Student: What is the starting design, and how does it sit on its target?

The target, a RimJ/RimL family protein N-acetyltransferase from Actinomycetes: MTEADFSVKPTLAGALVRLEPMSEEHFEGLWRATSEPEVARLTGSHGEITAARAREWVATRAQTTDRLDLAVVDLATGECVGEVVLNDWSPEDGRCNFRILLGEAGRGRGLGAEATRLIVGYGFERLGLHRIGLTVFAFNPRARRAYEKVGFVAEGVERDALCWEGRRYDSVWMSILAPEWSRHRGFPDAETG

The starting antibody Fv: VH: EVQLQQPGPVLVKPGPSVKISCKASGFTFRFQLMHWVKQSHGKSLEWIGLVDPFDGSTYYNQQFKGKATLTVDTSSSTAYMDLNSLTSEDSAVYYCTRQEKFEPGLDVWGTGTTVTVSS VL: QIVLTQSPALMAASPGEKVTITCSVSSSVRTYPVHWYQQKSETSPKPWIYGTSNLASGVPVRFSGSGSGTSYSLTISSMEAEDAATYYCQQGSSYPLTFGGGTKLEIK

Folding the sequences together gives this model.
């Protein structure tokens, strides 16, 4: 079991997306995505952030040592359409939380599911995590289905977890464990190291 | 060691199809992207497309849609490319090549298969 | 699609000479990634430089890569006989993946 090293920021290659270390070149695409009202609703984000603060946040992701933030780049266009995140790392328990944010340009074409599969695979195979968890609001069954395709399993319901525009919504807890990911690989490795 | 083994030269007639194999060894086949590239004699490299062995999904260069079909057999760690409706324009060396998902670029290349379509 | 134009198409250099091969990109790509491959006669291409400036495993340190925007280059600080080959640049910023036309480098 290798020790987790979150200071390494990888490039992860999929068929539809490439996940890239967050940098200044991703700011415009990420800013566009985070400025969408639908993105605020899907992520339960109540606050506003200035462009200056957002640019600073983007500029500092590469220096973190306890989390991984990767830009989601749509390979058909070459543009950043969002981000994926492993955060809330517990080294002792070998676990992280997963988050994804995609603007409209990144939704509805399987990009989210692939991006999730790539960072989750990295989390188990290179970071040596045992557990990756997430929450998804009940009004987002499409995201829940994408997570189920990656192998996430529902664990419970956080009742009335979000108040949005005067209404209350449940959140669903989901997780995937390292032994479950290993079975998804389907083959023993031909070599180790 | 990481290897992509392809068959040796093939000579075929115009019209039917040919299927070229790419046998992988030394890595976990299901988790890497498999690309195919055409090199006509004395010419540059042309990207044909890719297949993801994870779920069999493909992405084609528009130029090769309808000409090439990319598939995988994960039980044998083998990628395949079918070229149909062969003409002399299909005579070339064909490479399979790997894109390792944690590294950029096409980092392992197959041995190449020379296809000659006699006109 | 993104077109890569390599220059020169053919060149020769004496041992010890500095060699620069260029790759012009038809529209600005992000600085990551432009890759370079070396191909010798009757062999498969070999990864040589990835991500614009990183040497692939086993590549001599006399090689370097640089560039941004629409202009990229591969440089050999001091030509050696074994460096005679054809070099291709490749962009992976968006599909379709595309290659330059190649630069054939010969030893004098």
């Amino acid at each position: 079991m290798t020790e987790a090293d979150f200071s390494v920021k990888p490039t992860l290659a999929g068929a539809l997306v490439r996940l890239e270390p967050m940098s200044e070149e991703h700011f415009e695409g990420l800013w566009r995505a985070t400025s969408e009202p639908e993105v605020a609703r899907l992520t339960g984000s109540h606050g506003e952030i200035t462009a200056a603060r957002a640019r600073e946040w983007v500029a500092t992701r590469a220096q973190t040592t306890d989390r991984l933030d990767l830009a989601v780049v749509d390979l058909a266009t070459g543009e950043c359409v969002g981000e994926v995140v492993l955060n809330d790392w517990s080294p002792e328990d070998g676990r992280c939380n997963f988050r994804i944010l995609l603007g409209e340009a990144g939704r509805g074409r399987g990009l989210g599911a692939e991006a999730t599969r790539l960072i989750v695979g990295y989390g188990f195979e290179r970071l040596g995590l045992h557990r990756i968890g997430l929450t998804v609001f009940a009004f987002n069954p499409r995201a829940r289905r994408a997570y189920e395709k990656v192998g996430f399993v529902a664990e419970g319901v956080e009742r009335d977890a979000l108040c949005w525009e005067g209404r209350r919504y449940d959140s669903v807890w989901m997780s995937i464990l390292a032994p479950e990911w290993s079975r998804h690989r389907g083959f023993p490795d031909a070599e180790t190291g | 060691e990481v290897q992509l083994q392809q068959p040796g030269p093939v000579l075929v007639k115009p019209g039917p199809s040919v299927k070229i194999s790419c046998k992988a060894s030394g890595f976990t086949f299901r988790f890497q992207l498999m690309h195919w590239v055409k090199q006509s004699h004395g010419k540059s490299l042309e990207w044909i497309g890719l297949v993801d062995p994870f779920d069999g999904s493909t992405y084609y260069n528009q130029q090769f849609k309808g000409k090439a079909t990319l598939t995988v057999d994960t039980s044998s760690s083998t990628a395949y490319m079918d070229l149909n409706s062969l003409t002399s324009e299909d005579s070339a060396v064909y490479y399979c090549t790997r894109q390792e998902k944690f590294e950029p670029g096409l980092d392992v290349w197959g041995t190449g298969t020379t296809v000659t379509v006699s006109s | 699609q993104i077109v890569l134009t390599q220059s020169p198409a053919l060149m020769a250099a004496s041992p010890g000479e500095k060699v620069t091969i260029t790759c012009s990109v038809s529209s600005s790509v992000r600085t990551y990634p432009v890759h370079w491959y070396q191909q010798k006669s009757e062999t498969s291409p070999k990864p040589w430089i990835y991500g614009t400036s990183n040497l692939a495993s086993g590549v001599p340190v006399r090689f370097s890569g640089s560039g941004s925007g629409t202009s990229y280059s591969l440089t050999i600080s001091s030509m050696e006989a074994e460096d005679a080959a054809t070099y291709y640049c490749q962009q992976g910023s968006s599909y379709p993946l595309t290659f330059g036309g190649g630069t054939k480098l010969e030893i004098k």

Tutor: All structures here are predicted, and changes in binding are computed from those interfaces rather than measured. Numbering is sequential along each chain. Binder residues carry VH or VL; the rest are the target's.

The Fv gathers around the target loop from Thr11 to Ala15. VH also reaches the helices bearing Arg117, Tyr122 and Arg185, while VL meets Arg18, Glu20, Glu25 and Leu75. This design is our first reference.

Student: What happens with VH Phe31Tyr and VL Ser93Asn/Tyr95Gly?

Tutor: Predicted affinity falls sharply, and the mutant has no reliable pose. In the reference, VH Phe31 rests on Arg185, VL Ser93 grazes Arg18, and VL Tyr95 lies against Leu75 and hydrogen-bonds to the Ala15 backbone. Glycine removes that whole side chain, a plausible cost, though three edits share the blame.

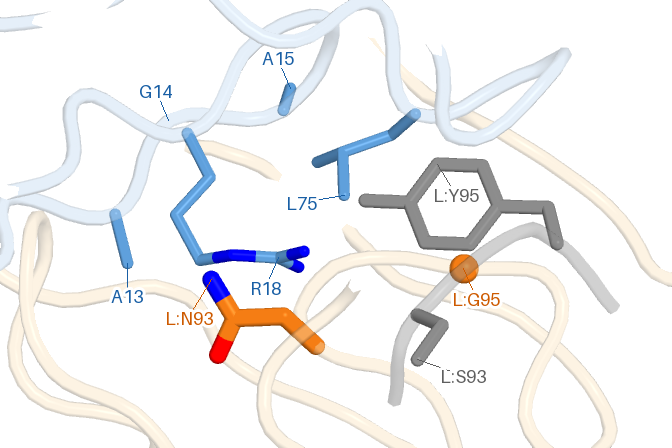
VL Ser93Asn/Tyr95Gly laid onto the reference pose near Ala15, Arg18 and Leu75, with old side chains gray, new ones orange and target residues blue. These views use one predicted model apiece and draw its polar contacts as dashes; only those that persist from model to model count as bonds in the text.

Student: And VH Phe31Gln/Phe102Asn?

Tutor: It brings a large fall in predicted affinity, with no trustworthy placement. VH Phe102, in CDR-H3, normally nestles against Leu12, Tyr122 and Arg126. Polar amides would probably cover that patch and Arg185 less well than two aromatic rings do.

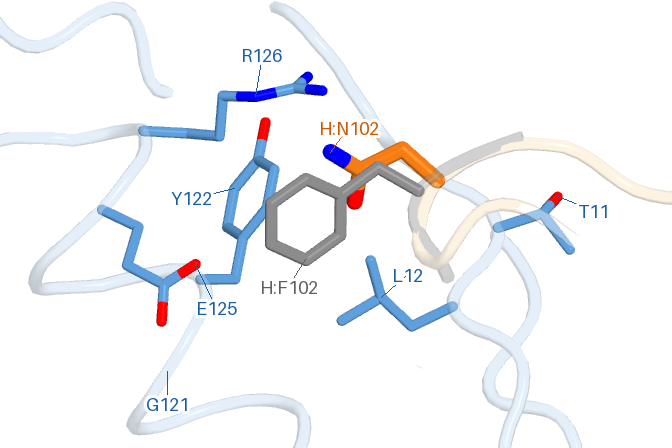
VH Phe102Asn overlaid on the reference pose beside Leu12, Tyr122 and Arg126.

Student: How about VH Phe27Trp with VL Ser93Pro?

Tutor: Predicted affinity falls steeply, and the binding mode is uncertain. VH Phe27 has no stable target contact and VL Ser93 only a glancing one, so contacts explain little. Tryptophan's bulk or proline's rigidity might distort a binding loop.

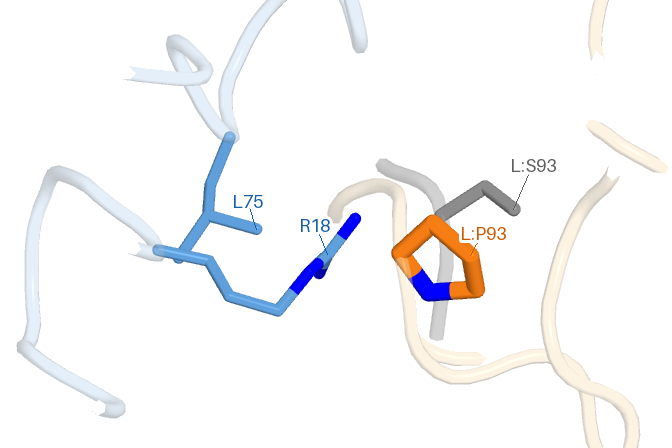
VL Ser93Pro superimposed on the reference pose near Arg18 and Leu75.

Student: What of VH Lys101Thr with VL Tyr32Leu/Tyr95Ile?

Tutor: The fall in predicted affinity is large, and no convincing pose emerges. Threonine cannot keep VH Lys101's salt bridge to Glu125. Leucine and isoleucine lack the hydroxyls with which VL Tyr32 can bond to Thr11 and VL Tyr95 to Ala15. Any of these losses could matter.

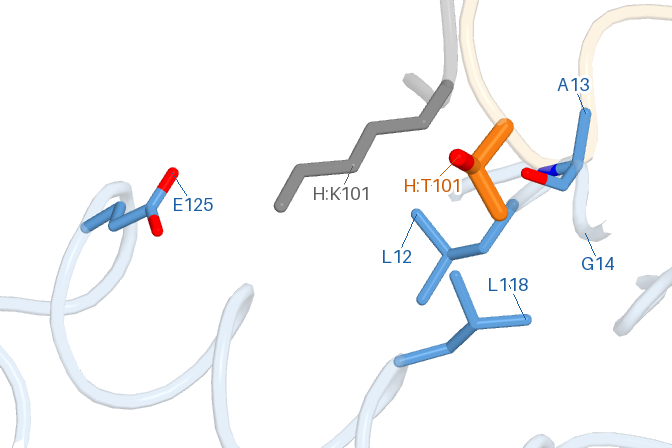
VH Lys101Thr set on the reference pose near Ala13, Leu118 and Glu125.

Student: What does VH Leu33Trp/Leu50Ile do?

Tutor: Predicted affinity falls. VH Leu33 covers Ala13, Gly14 and Ala15, but tryptophan misses Ala13, while VH Ile50 still meets Ala15. VH Gln99 also leaves Ala13, whose backbone bond passes from VH Lys101 to VH Phe102. VH Tyr59 gains Leu16 and Ala76, but the larger ring may disturb the close fit around the loop.

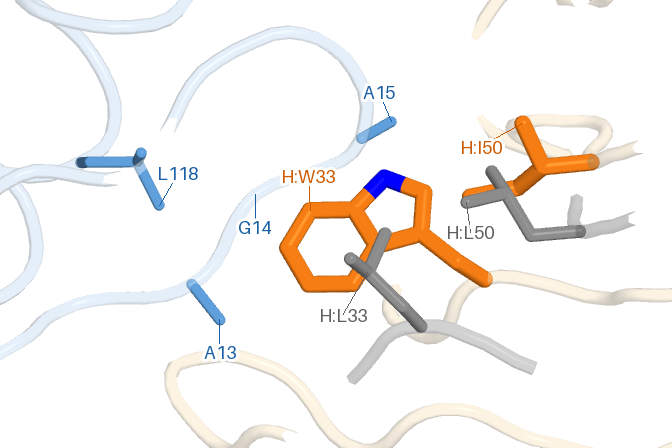
VH Leu33Trp/Leu50Ile beside Ala13, Gly14 and Ala15.

Student: And VH Glu103Asp?

Tutor: Predicted affinity rises, making this mutant the reference. Either acid only brushes Thr11. Nearby, VH Lys101 trades its Glu125 salt bridge for packing on Leu118, and VL Arg30 loses touch with Val73. The shorter acid may let CDR-H3 settle differently, but the contacts offer no clear explanation.

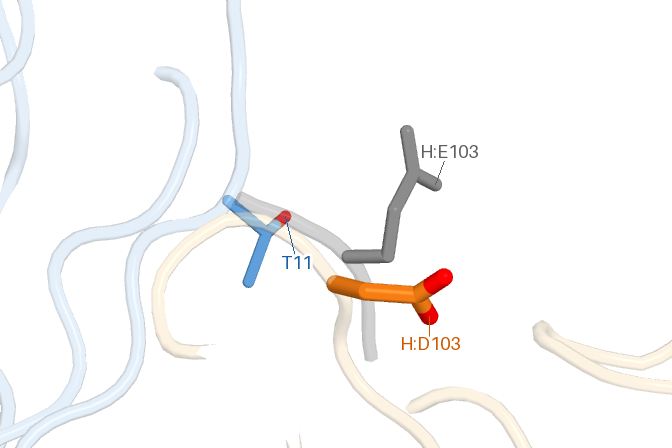
VH Glu103Asp next to Thr11.

Student: How does VH Leu33Gln fare?

Tutor: Predicted affinity falls a long way. In this reference the leucine touches Gly14 and Ala15; glutamine keeps only Gly14. A new hydrogen bond from VL Thr31 to Glu25 does not compensate. These small target residues probably suit a hydrophobic cover better than an amide needing polar partners.

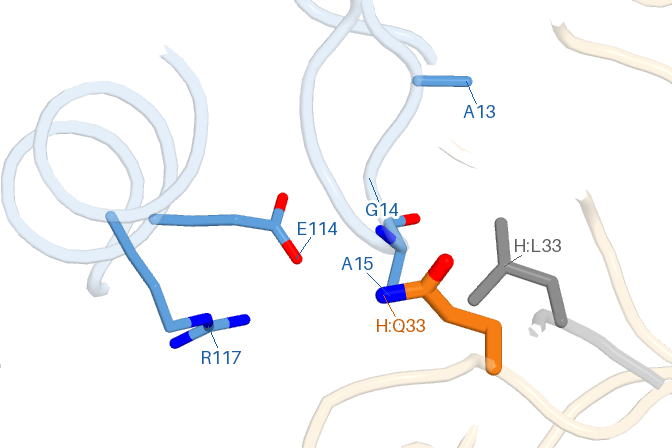
VH Leu33Gln near Ala13, Gly14 and Ala15.

Student: What about VH Lys101Ile with VL Ser94Phe/Tyr95Ile?

Tutor: There is a steep fall in predicted affinity, and the pose is unresolved. VH Lys101 bonds to Ala13 through its backbone and leans on Leu118, an arrangement branched isoleucine might upset. Phenylalanine could crowd the Leu75–Gly78 turn that VL Ser94 skims, and VL Tyr95's ring and hydroxyl are gone. The effects cannot be separated.

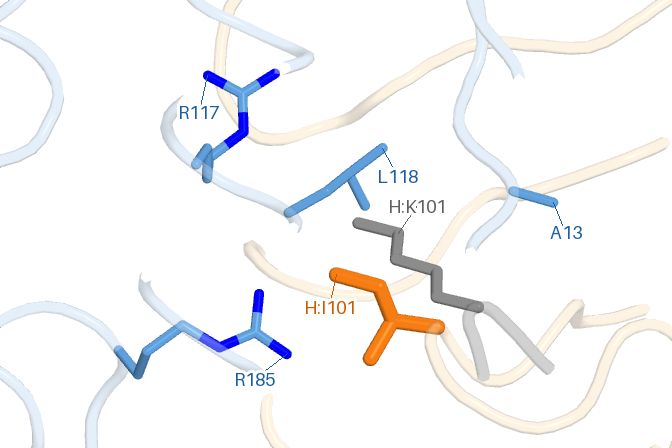
VH Lys101Ile placed on the reference pose near Ala13, Arg117 and Leu118.

Student: And VH Gly26Val?

Tutor: Predicted affinity is essentially unchanged, so the reference keeps glycine. Neither residue makes a lasting target contact from this CDR-H1 position, which fits the neutral result.

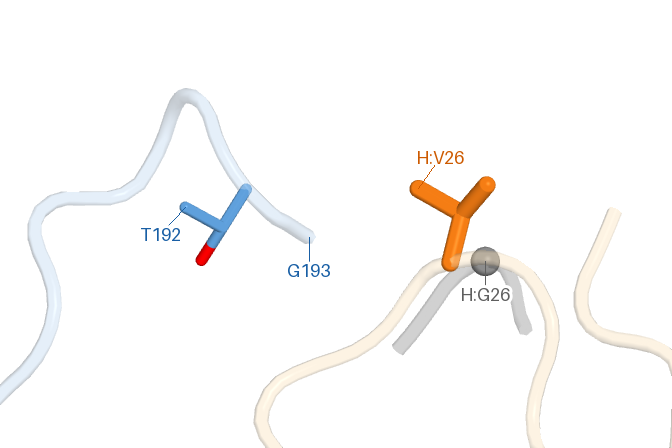
VH Gly26Val shown with Thr192 and Gly193.

Student: What does VL Tyr95Gly do alone?

Tutor: Predicted affinity falls sharply. Packing on Ala15 and Leu75 and the hydrogen bonds to both backbones give way to a faint touch on Leu75. VH Tyr59 picks up Leu75, but VL Tyr32 loses Arg18 and Glu20. This isolates the CDR-L3 tyrosine, which seems to anchor the binder across two target loops.

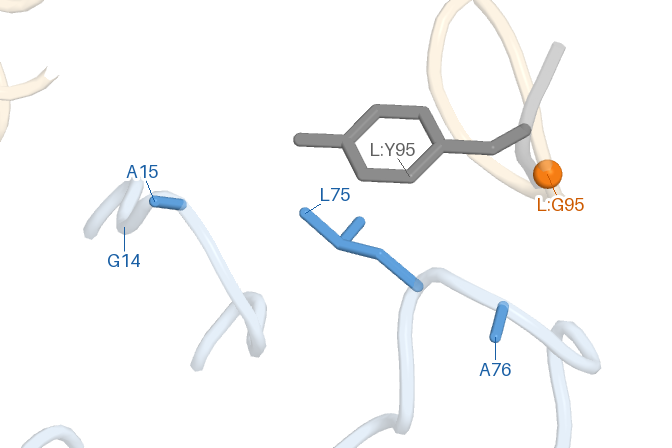
VL Tyr95Gly between Ala15 and Leu75.

Student: How about VH Arg30Thr/Ser57Arg?

Tutor: Predicted affinity rises, and both edits join the reference. VH position 30 just grazes Arg185 either way, though threonine removes a positive charge near it. In CDR-H2, VH Ser57 hardly reached Ala15, whereas the long arginine lies against Ala15 and Leu16. VL Arg30 meanwhile loses both its Glu20 salt bridge and its closeness to the like-charged Arg18. The added packing may help, but neither edit is isolated.

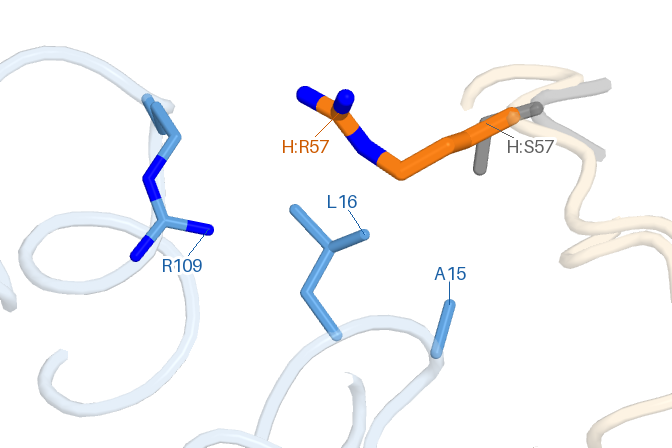
VH Ser57Arg with Ala15, Leu16 and Arg109.

Student: What comes of VH Pro53Ser/Pro104Leu with VL Thr31Asn?

Tutor: A rise in predicted affinity makes this the new reference. VH position 53 stays off the target, and VH Leu104 rests on Thr11 as the proline did. VL Asn31 turns a marginal contact with Glu25 into a hydrogen bond involving backbone. VH Thr28 also gains Phe187, VH Phe31 gains Trp181, and VH Lys101 packs against Ala13. Removing two prolines may let the loops fit more closely, though the credit belongs to the set.

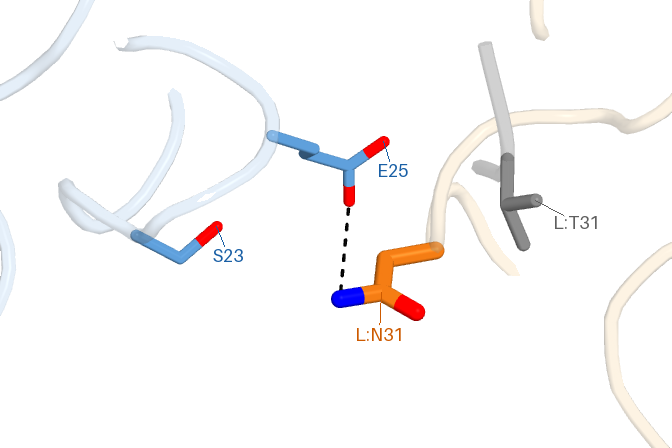
VL Thr31Asn near Ser23 and Glu25.

Student: And VH Lys101Arg with VL Arg30Gly?

Tutor: Predicted affinity falls heavily, without a dependable pose. In this reference VL Arg30 again pairs with Glu20, besides touching Glu25 and bonding to the Gly78 backbone. Glycine gives up that reach into an acidic patch. Arginine keeps VH Lys101's charge but may be too bulky beside Ala13 and Leu118. Either edit could be responsible.

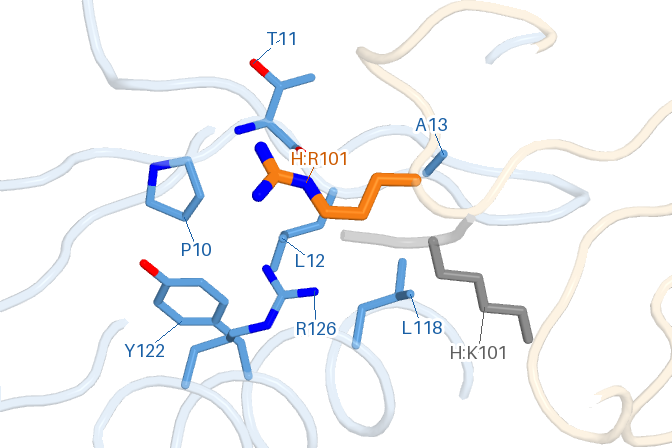
VH Lys101Arg overlaid on the reference pose near Ala13, Leu118 and Tyr122.

Student: What about VH Phe54Tyr/Leu104His with VL Gly92Gln?

Tutor: Predicted affinity falls markedly, and the placement is doubtful. VH Phe54 lies on Arg117 and VH Leu104 on Thr11, and both become more polar. VL Gly92 bonds to Arg18 through its backbone, where a side chain might not fit. No single cause stands out.

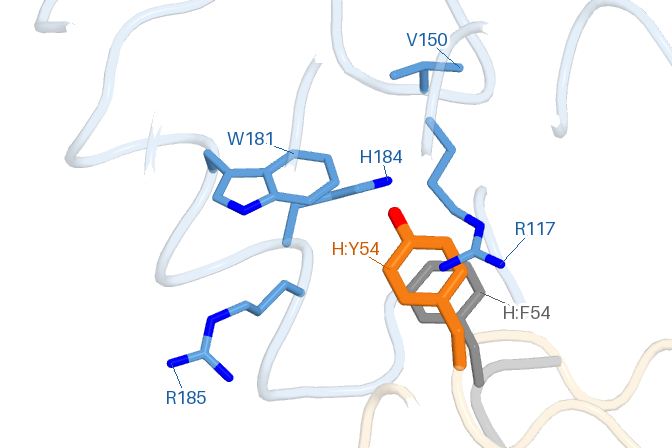
VH Phe54Tyr near Arg117, Trp181 and Arg185.

Student: What does VL Tyr95Gly do in the present reference?

Tutor: Again the fall in predicted affinity is large. This time glycine retains the backbone bond to Leu75, and VH Tyr59 adds another, but the packing and the Ala15 bond disappear. That points to the tyrosine side chain itself.

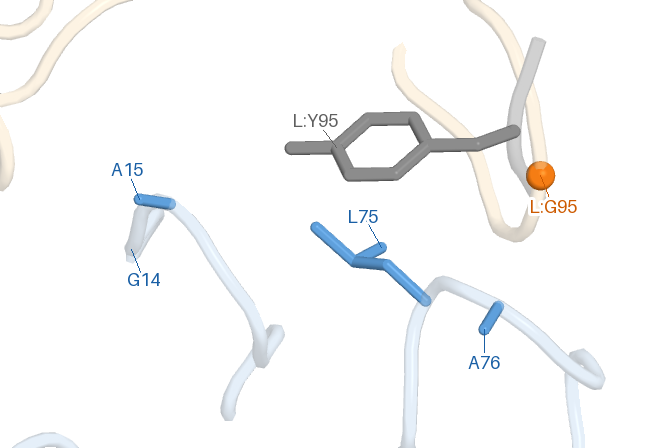
VL Tyr95Gly with Gly14, Ala15, Leu75 and Ala76.

Student: And VH Leu33Ile/Leu50Phe with VL Ser93Ala?

Tutor: Predicted affinity holds about level, so the reference stands. VH Ile33 keeps Gly14 and Ala15 but loses Ala13, VH Phe50 adds Leu16, and VL Ala93 preserves the backbone bond to Arg18. The pose shifts: VH Phe31 gains Val150 and His184, and VH Asp52 pairs with Arg117, while VH Thr28, VH Thr30 and VH Arg57 lose Phe187, Arg185 and Leu16 respectively. Gains and losses appear to cancel.

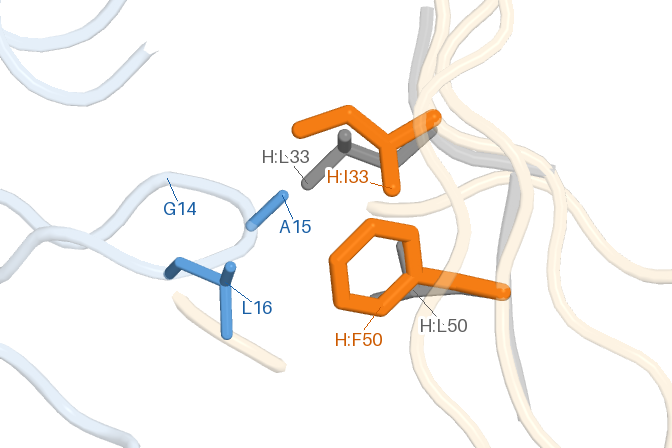
VH Leu33Ile/Leu50Phe near Gly14, Ala15 and Leu16, with the old binder laid onto the new pose.

Student: Which design is best overall?

Tutor: The one carrying VH Arg30Thr/Pro53Ser/Ser57Arg/Glu103Asp/Pro104Leu and VL Thr31Asn. Its predicted affinity is far above the start's, and its interface is confidently modelled, including a salt bridge from VH Asp103 to Arg126.

Its sequence: VH: EVQLQQPGPVLVKPGPSVKISCKASGFTFTFQLMHWVKQSHGKSLEWIGLVDSFDGRTYYNQQFKGKATLTVDTSSSTAYMDLNSLTSEDSAVYYCTRQEKFDLGLDVWGTGTTVTVSS VL: QIVLTQSPALMAASPGEKVTITCSVSSSVRNYPVHWYQQKSETSPKPWIYGTSNLASGVPVRFSGSGSGTSYSLTISSMEAEDAATYYCQQGSSYPLTFGGGTKLEIK

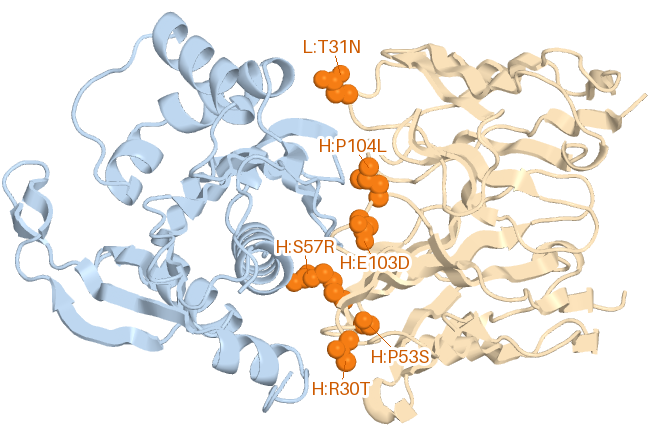
The whole final complex, with the target pale blue, the binder pale orange and side chains that differ from the start as orange spheres.

Student: So what does this target want from a binder?

Tutor: The predictions favor close cover of the loop from Thr11 to Leu16. The clearest needs are tyrosine at VL 95, spanning Ala15 and Leu75, and a medium-sized hydrophobic side chain at VH 33, over Gly14 and Ala15. A hydrophobic neighbor at VH 50 completes that cover.

On evidence from combined edits, they also favor keeping phenylalanines at VH 31, 54 and 102 against the helices, VH Lys101 beside Ala13 and Leu118, VL Tyr32 on Thr11, and VL Arg30 at the acidic patch. Around these, they prefer the shorter acid at VH 103 and, as sets, VH Thr30 with VH Arg57, and VH Ser53 and VH Leu104 with VL Asn31.

Avoid stripping VL Tyr95's side chain or putting glutamine at VH 33. Be wary of tryptophan there too, of polar replacements for the contacting aromatic rings, and of bulk or proline at VL 92 to 94.